# Binding the sheet of a DUF4783 protein

An exposed tyrosine lies in the middle of a β-sheet on the target, a DUF4783 domain-containing protein from Bacteroidota. Other aromatic rings lie nearby, with glutamates toward one side and a serine-rich strand toward the other. The starting minibinder, 63 residues long, lays its first helix across this surface and runs its tail along that strand. All structures and effects on binding described here come from computation, with nothing measured at the bench.

Target sequence: MKQLLLFLMVAPTFMAVNTNLAGISKALGDGDATALGNYFDDSVEVAILEQEDFYNKTQAVEKVRAFFQSHQPRSFNQIHKGSSQSSDSQYCIGDLVTADAKYRVYIYMKNVDGKTLIQELRFNKE

Starting binder: SSEEEEEEMEEDLERFFEILGGRILRMLRRKRDDEGDDLSDEELEEIAERIVEELKEDMVPEQ

A model of the two together, with the target as the first chain:
């Protein structure tokens, strides 16, 4: 009885972290900038084809929406991911396949007040 | 072969840390400009490189 309760408390923590990256991946593959915006920090760096700046969440969503409208996503595939316990950060490198090209996507995330939020999102043309 | 897979992973991670280093440098420049610090661009570059090296030592890839 006590052992089962301890196991249940630990398991949800791991699932929450995996769910955030899964949700980010789904939003990218669907081309859903609004959904992706749920994972942005209040200030996020967005870089599209070597043009980068820091945006608030609303500006970042609009920047990404414009990119998705011009380059409609078909799928997103995670290629590499990793984490740091001491800095409470994670990365993902993946490929976004769109109607006309493939983009390498670099995602840098940190834990902010108990949530894993995107700090930088970068799209480089392959 | 597993050597080819490790070389591709190494290249992807090296690019990622270059990108991360650029982000850190941009953040340091913003902080310097906002707070009126007189640190040079060269000093900020050295700080950014140190932070990236610490992250490289600490980051664990998932399999």
């Amino acid at each position: 009885m006590k052992q089962l309760l301890l196991f249940l408390m630990v398991a949800p923590t791991f699932m929450a972290v995996n769910t955030n990256l899964a949700g980010i991946s789904k939003a990218l593959g669907d081309g859903d900038a609004t959904a992706l915006g749920n994972y942005f920090d209040d200030s996020v760096e967005v870089a599209i084809l070597e043009q980068e700046d820091f945006y608030n969440k609303t500006q970042a969503v609009e920047k990404v929406r414009a990119f998705f409208q011009s380059h409609q996503p078909r799928s997103f595939n995670q290629i590499h991911k990793g984490s740091s316990q001491s800095s409470d950060s994670q990365y993902c490198i993946g490929d976004l396949v769109t109607a006309d090209a493939k983009y390498r996507v670099y995602i840098y995330m940190k834990n902010v007040d108990g949530k894993t939020l995107i700090q930088e999102l970068r799209f480089n043309k392959e | 072969s597993s050597e080819e897979e490790e070389e591709e992973m190494e290249e992807d991670l090296e690019r990622f840390f270059e990108i991360l280093g650029g982000r850190i440098l941009r953040m340091l420049r913003r902080k310097r400009d906002d707070e009126g610090d007189d640190l040079s661009d060269e000093e900020l570059e050295e700080i950014a490189e140190r932070i990236v090296e610490e992250l490289k030592e600490d980051m664990v890839p998932e399999q």

Each design mutates the incumbent, meaning the best binder so far, and is compared with it.

## The tail and the rim of the interface

P61→D replaces a proline in the binder's tail that only grazes target K81, G82 and Y91. The design ranks far worse, and the model cannot place it reliably on the target. Such light contacts hardly explain the loss, so proline's rigid ring may matter for holding the tail in shape.

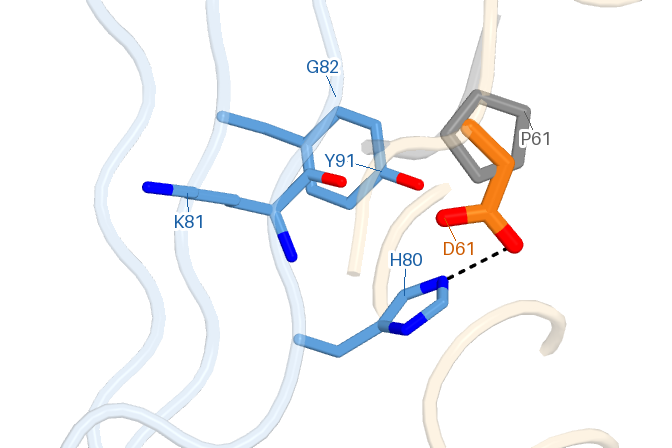
P61→D beside target H80, K81, G82 and Y91, with the old side chain gray, the new one orange and target residues blue. Only one of the repeated predictions is pictured each time, with dashes for its possible hydrogen bonds; the discussion ignores those that don't recur across predictions.

M27→V shortens a side chain on the first helix that rests against target F54. Predicted affinity is essentially unchanged, and the starting design remains the incumbent. Valine still reaches the ring, apparently trading one adequate nonpolar contact for another.

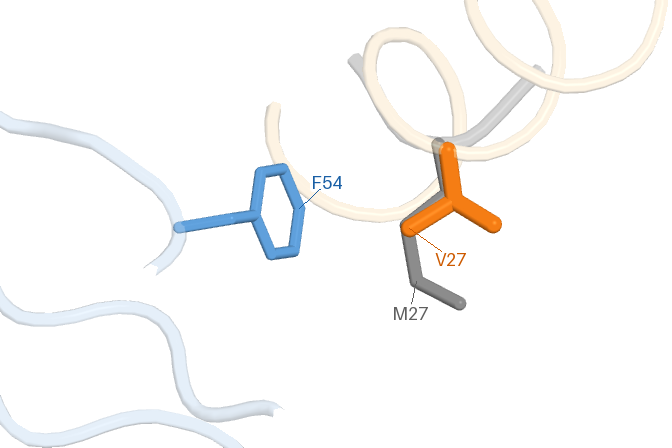
M27→V next to target F54.

R15→T + D58→S alters both helices: binder R15 lies against target Y106, while binder D58 hydrogen-bonds to target S84 and S86. The pair outperforms the incumbent in silico and is carried forward. Threonine keeps the Y106 contact, and serine keeps only the bond to S84. These contacts do not explain the gain, and neither mutation can be credited alone.

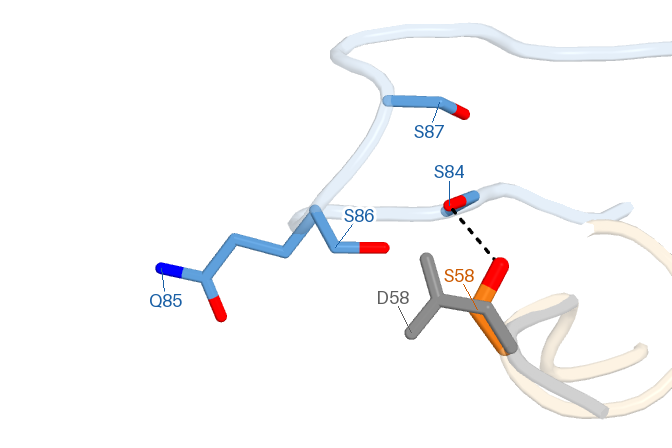
D58→S near target S84, Q85, S86 and S87.

E49→A removes a charge from the binder's second helix, at a position with no lasting contact with the target. The design ranks about level and is not kept. Alanine makes no steady contact either, which probably accounts for the indifference.

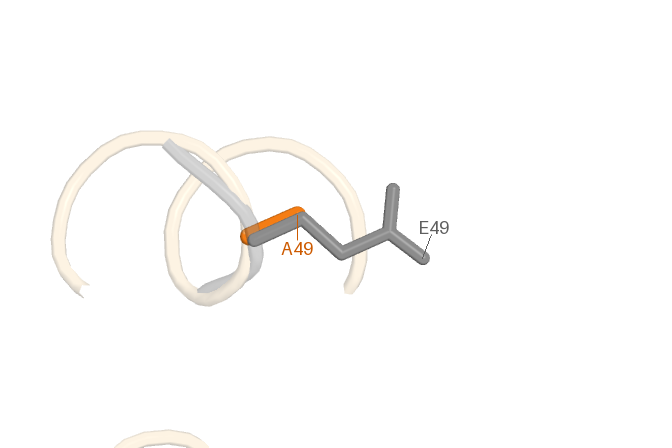
E49→A, with no target residue near enough to draw.

## The first helix across the sheet

M27→L returns to the binder methionine beside target F54. Predicted affinity is higher, and leucine joins T15 and S58 in the incumbent. Its partner is still F54. Leucine is longer than valine and less flexible than methionine, so it may fit the ring more snugly than either.

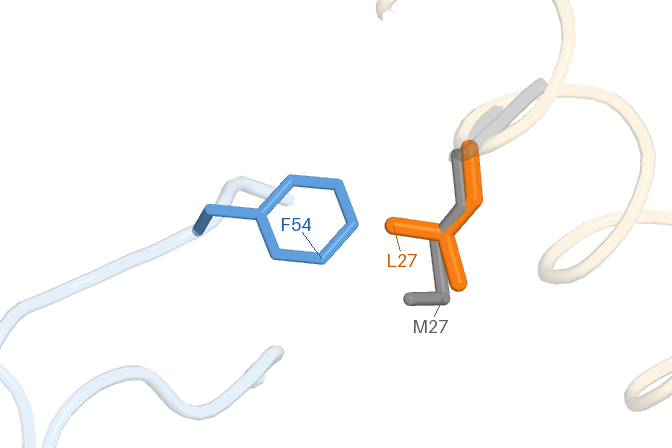
M27→L next to target F54.

R23→V replaces a binder arginine that forms a salt bridge with target E45, hydrogen-bonds to the backbone of Q119, and leans on Q119 and E120. This design ranks worse. Valine touches target F54 and E120, and binder I19 also reaches E120, but the added packing seems not to repay the lost polar bonds.

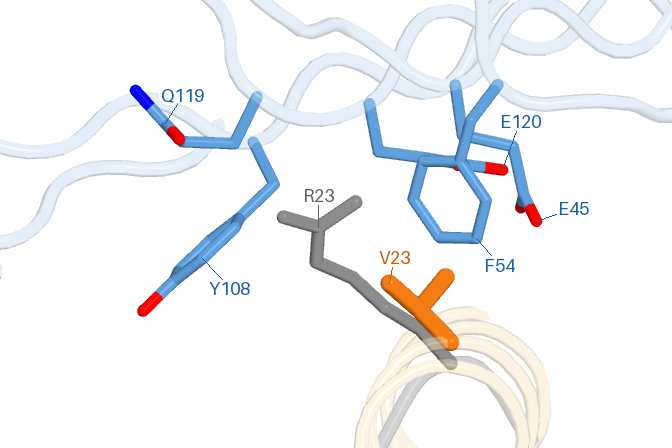
R23→V among target E45, F54, Y108, Q119 and E120.

R23→Q puts a neutral amide in place of the same arginine, the partner of target E45. The ranking hardly moves, so arginine stays. Glutamine preserves the bond to the target's Q119 backbone and contacts E45, F54 and E120, while binder E8 pairs with target R104 and binder D12 meets target I93. A positive charge at position 23 thus appears dispensable.

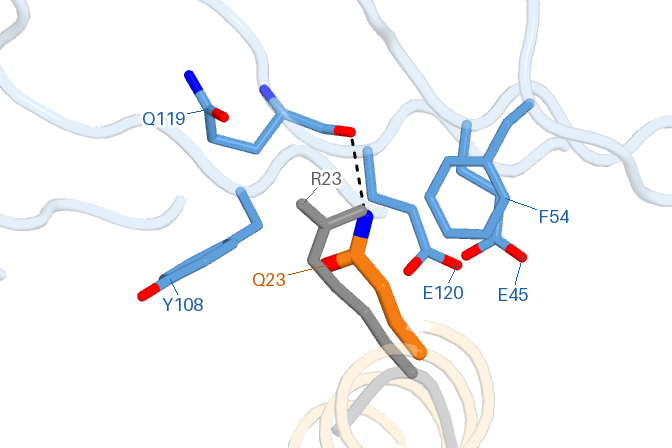
R23→Q among target E45, F54, Y108, Q119 and E120.

F16→Y adds a hydroxyl to the binder ring nestled among target Y91, Y106 and Y108. Predicted affinity is far lower, and no dependable binding arrangement emerges. The tyrosine cluster may lack room for the hydroxyl, or may bury it without a hydrogen-bond partner.

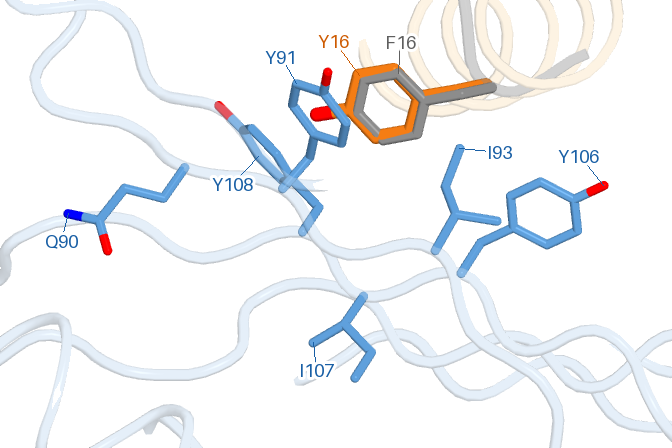
F16→Y amid target Y91, I93, Y106 and Y108.

L27→E introduces an acid where the binder's leucine covers target F54. The design underperforms in silico. Glutamate still touches the ring, but binder R23 loses its salt bridge to target E45, even as the E8 and D12 contacts seen with R23→Q reappear. A negative charge probably suits neither the nonpolar ring nor the target glutamates near it.

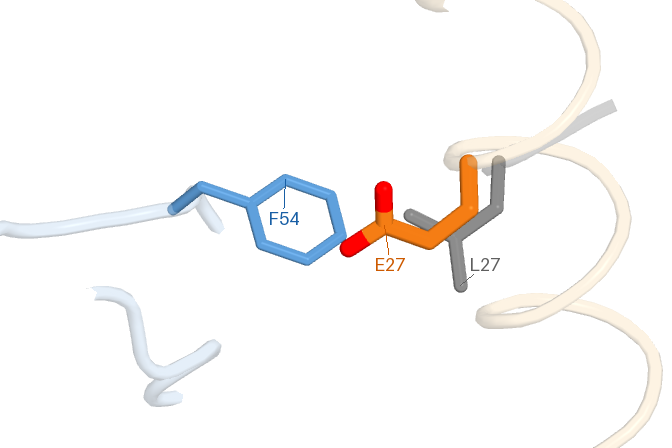
L27→E next to target F54.

## The paired strand and the acidic patch

L20→F + E62→H changes a binder leucine touching target Y108 and a tail glutamate that holds target K81 through a backbone hydrogen bond, packing and a salt bridge. Together they rank worse. Phenylalanine stays on Y108, but binder F16 slips off target Y106. Histidine keeps the backbone bond and packing, touches target G82 and hydrogen-bonds to S83, but gives up the salt bridge. Either crowding by the larger ring or the lost charge pair could be responsible.

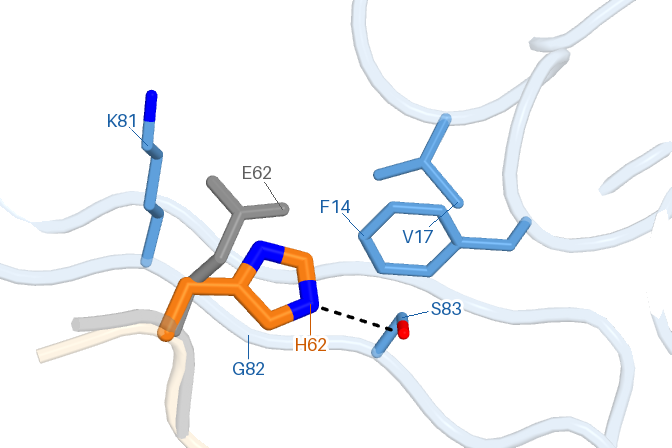
E62→H with target F14, V17, K81, G82 and S83.

R26→S removes a binder arginine that forms salt bridges with target E45, E52 and E120, while lying close to the like charge of target R122. The design underperforms by a wide margin, and its position on the target becomes uncertain. Serine is short and neutral, so it presumably cannot span or balance this acidic patch.

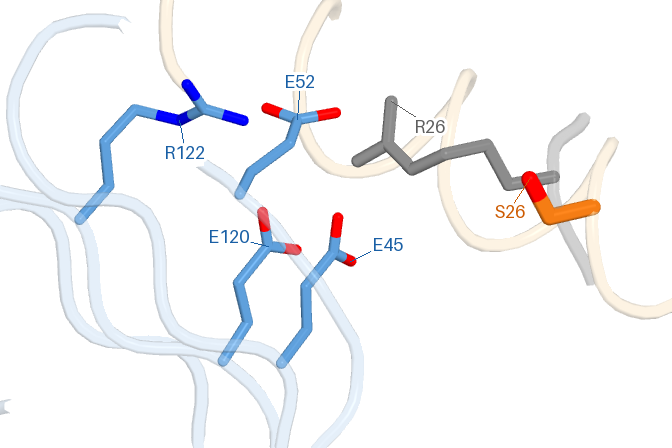
R26→S facing target E45, E52, E120 and R122.

M59→I + E62→Q alters the tail, where binder M59 lies against target S83, S84 and Y91 and binder E62 pairs with target K81. Predicted affinity is much lower. Isoleucine retains only Y91. Glutamine keeps the backbone bond and touches target F14 and K81, but forms no salt bridge. Both losses are plausible causes, and this design cannot separate them.

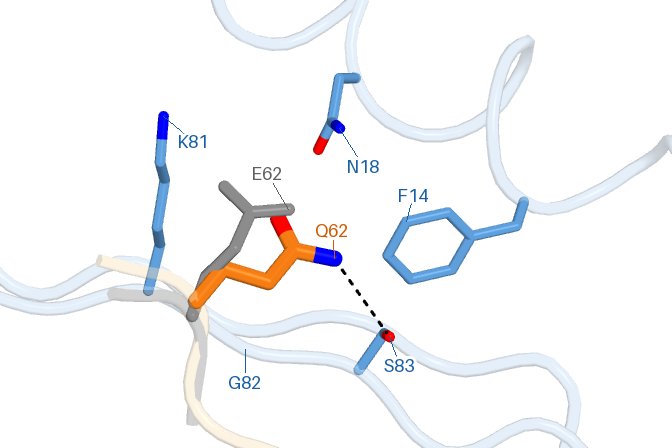
E62→Q with target F14, N18, K81, G82 and S83.

## In and around the tyrosine cluster

R23→N puts a short amide in place of the binder arginine that reaches target E45, Q119 and E120. It ranks far worse. Asparagine hydrogen-bonds to E45 and E120, binder E8 pairs with target R104, and binder D12 and F16 meet target I93, so new contacts alone are no assurance of a gain. Unlike glutamine, asparagine reaches neither Q119 nor F54 on the target, which suggests it fills the space poorly.

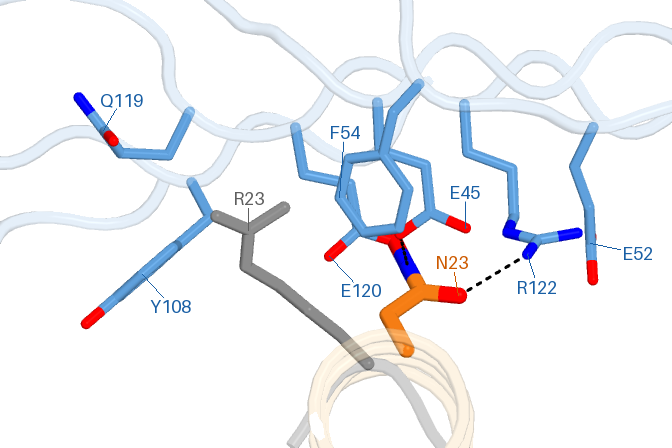
R23→N among target E45, F54, Y108, Q119 and E120.

F16→Q exchanges the binder ring between target Y91, Y106 and Y108 for a flexible polar chain. In silico the design underperforms severely, yielding no trustworthy model of the complex. Taken with F16→Y, this suggests that the cluster prefers a wholly nonpolar ring.

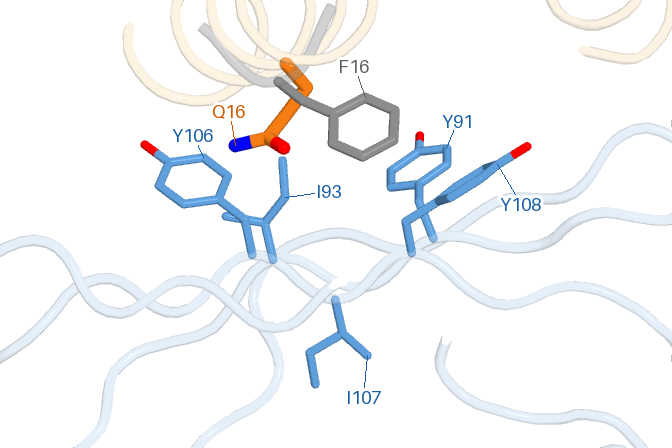
F16→Q, overlaid on the incumbent's pose, amid target Y91, I93, Y106 and Y108.

R23→H places a compact ring where the binder's arginine bonds to target E45 and the Q119 backbone. Predicted affinity is far higher, and this design becomes the incumbent. Histidine hydrogen-bonds to E45 and settles against target F54, Y108 and E120. Binder F16, R26 and M59 also gain contacts, with target I93, F54 and S89 respectively. Of the residues tried here, only histidine combines a polar bond with packing on both F54 and Y108, which may seat the whole binder more closely.

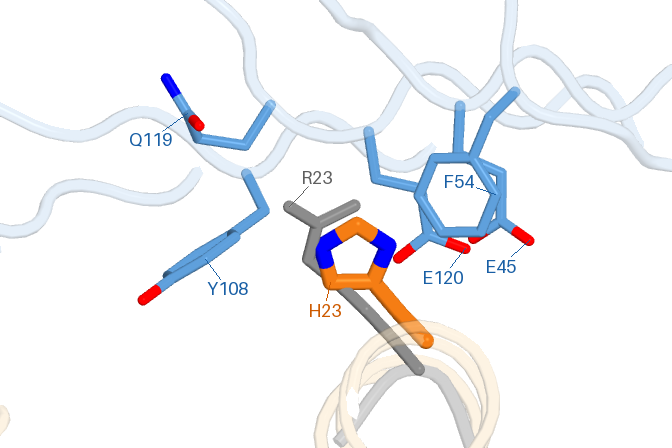
R23→H among target E45, F54, Y108, Q119 and E120.

M59→Q changes the tail methionine, which now contacts target S83, S84, S89 and Y91. The design ranks far worse, with no convincing placement on the target. Glutamine is about as long as methionine, so the likely loss is nonpolar surface against Y91 and its neighbors.

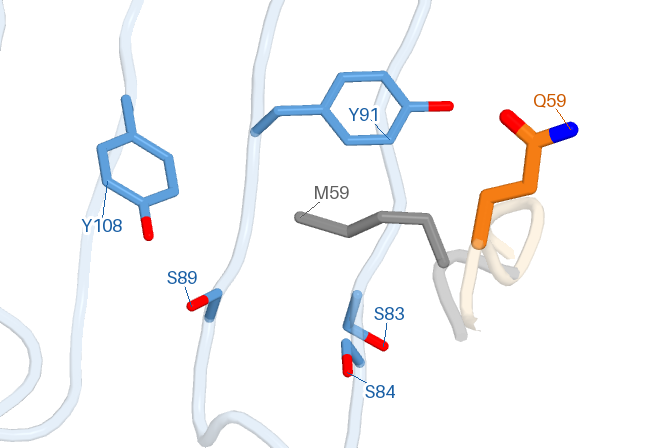
M59→Q, overlaid on the incumbent's pose, near target S83, S84, S89 and Y91.

L20→R brings a charge to the binder position resting on target Y108. Predicted affinity is lower, and leucine stays. Arginine keeps that contact and forms a salt bridge with target E120, but binder R26 loses its own bridge to E120. Binder H23 trades packing on Y108 for packing on target E45, and binder F16 leaves target I93. The new charge appears to compete with an existing network.

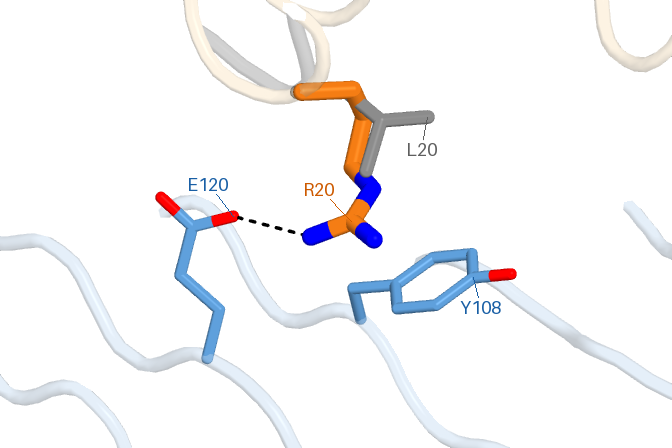
L20→R beside target Y108 and E120.

## The whole interface

The best design carries R15→T + R23→H + M27→L + D58→S and ranks far better than the starting binder, with a confidently modelled interface.

Final binder: SSEEEEEEMEEDLETFFEILGGHILRLLRRKRDDEGDDLSDEELEEIAERIVEELKESMVPEQ

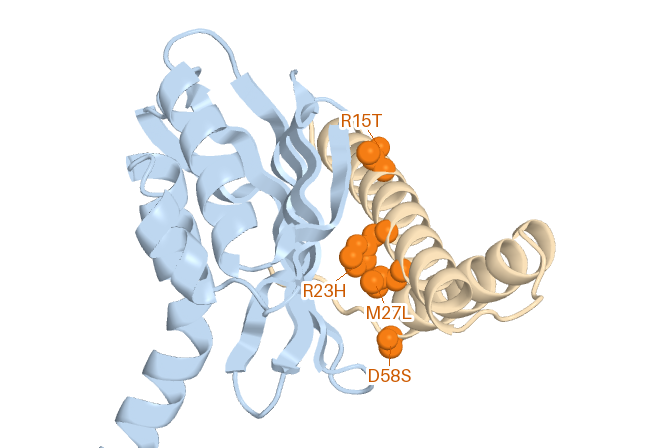
The final complex, with the target pale blue, the binder pale orange and the side chains that differ from the start as orange spheres.

The predictions favor a helix whose chemistry follows the sheet beneath it. Binder F16 fills the target's tyrosine cluster, with L20 alongside on target Y108. Position 23 does best with histidine, which can bond to target E45 while packing against aromatic rings. Position 26 favors a long, positive arginine over the target's glutamates, and position 27 favors leucine against target F54. In the tail, the favored arrangement keeps a nonpolar methionine at 59, proline at 61, and backbone pairing from binder V60 and E62 to target S83 and K81. Support for T15 and S58, and for keeping glutamate at 62, comes only from paired mutations.

The predictions argue against polar groups at binder positions 16 and 59, valine or asparagine at 23, a small neutral residue at 26, an acid at 27 or 61, and an arginine at 20 that competes for a glutamate already engaged.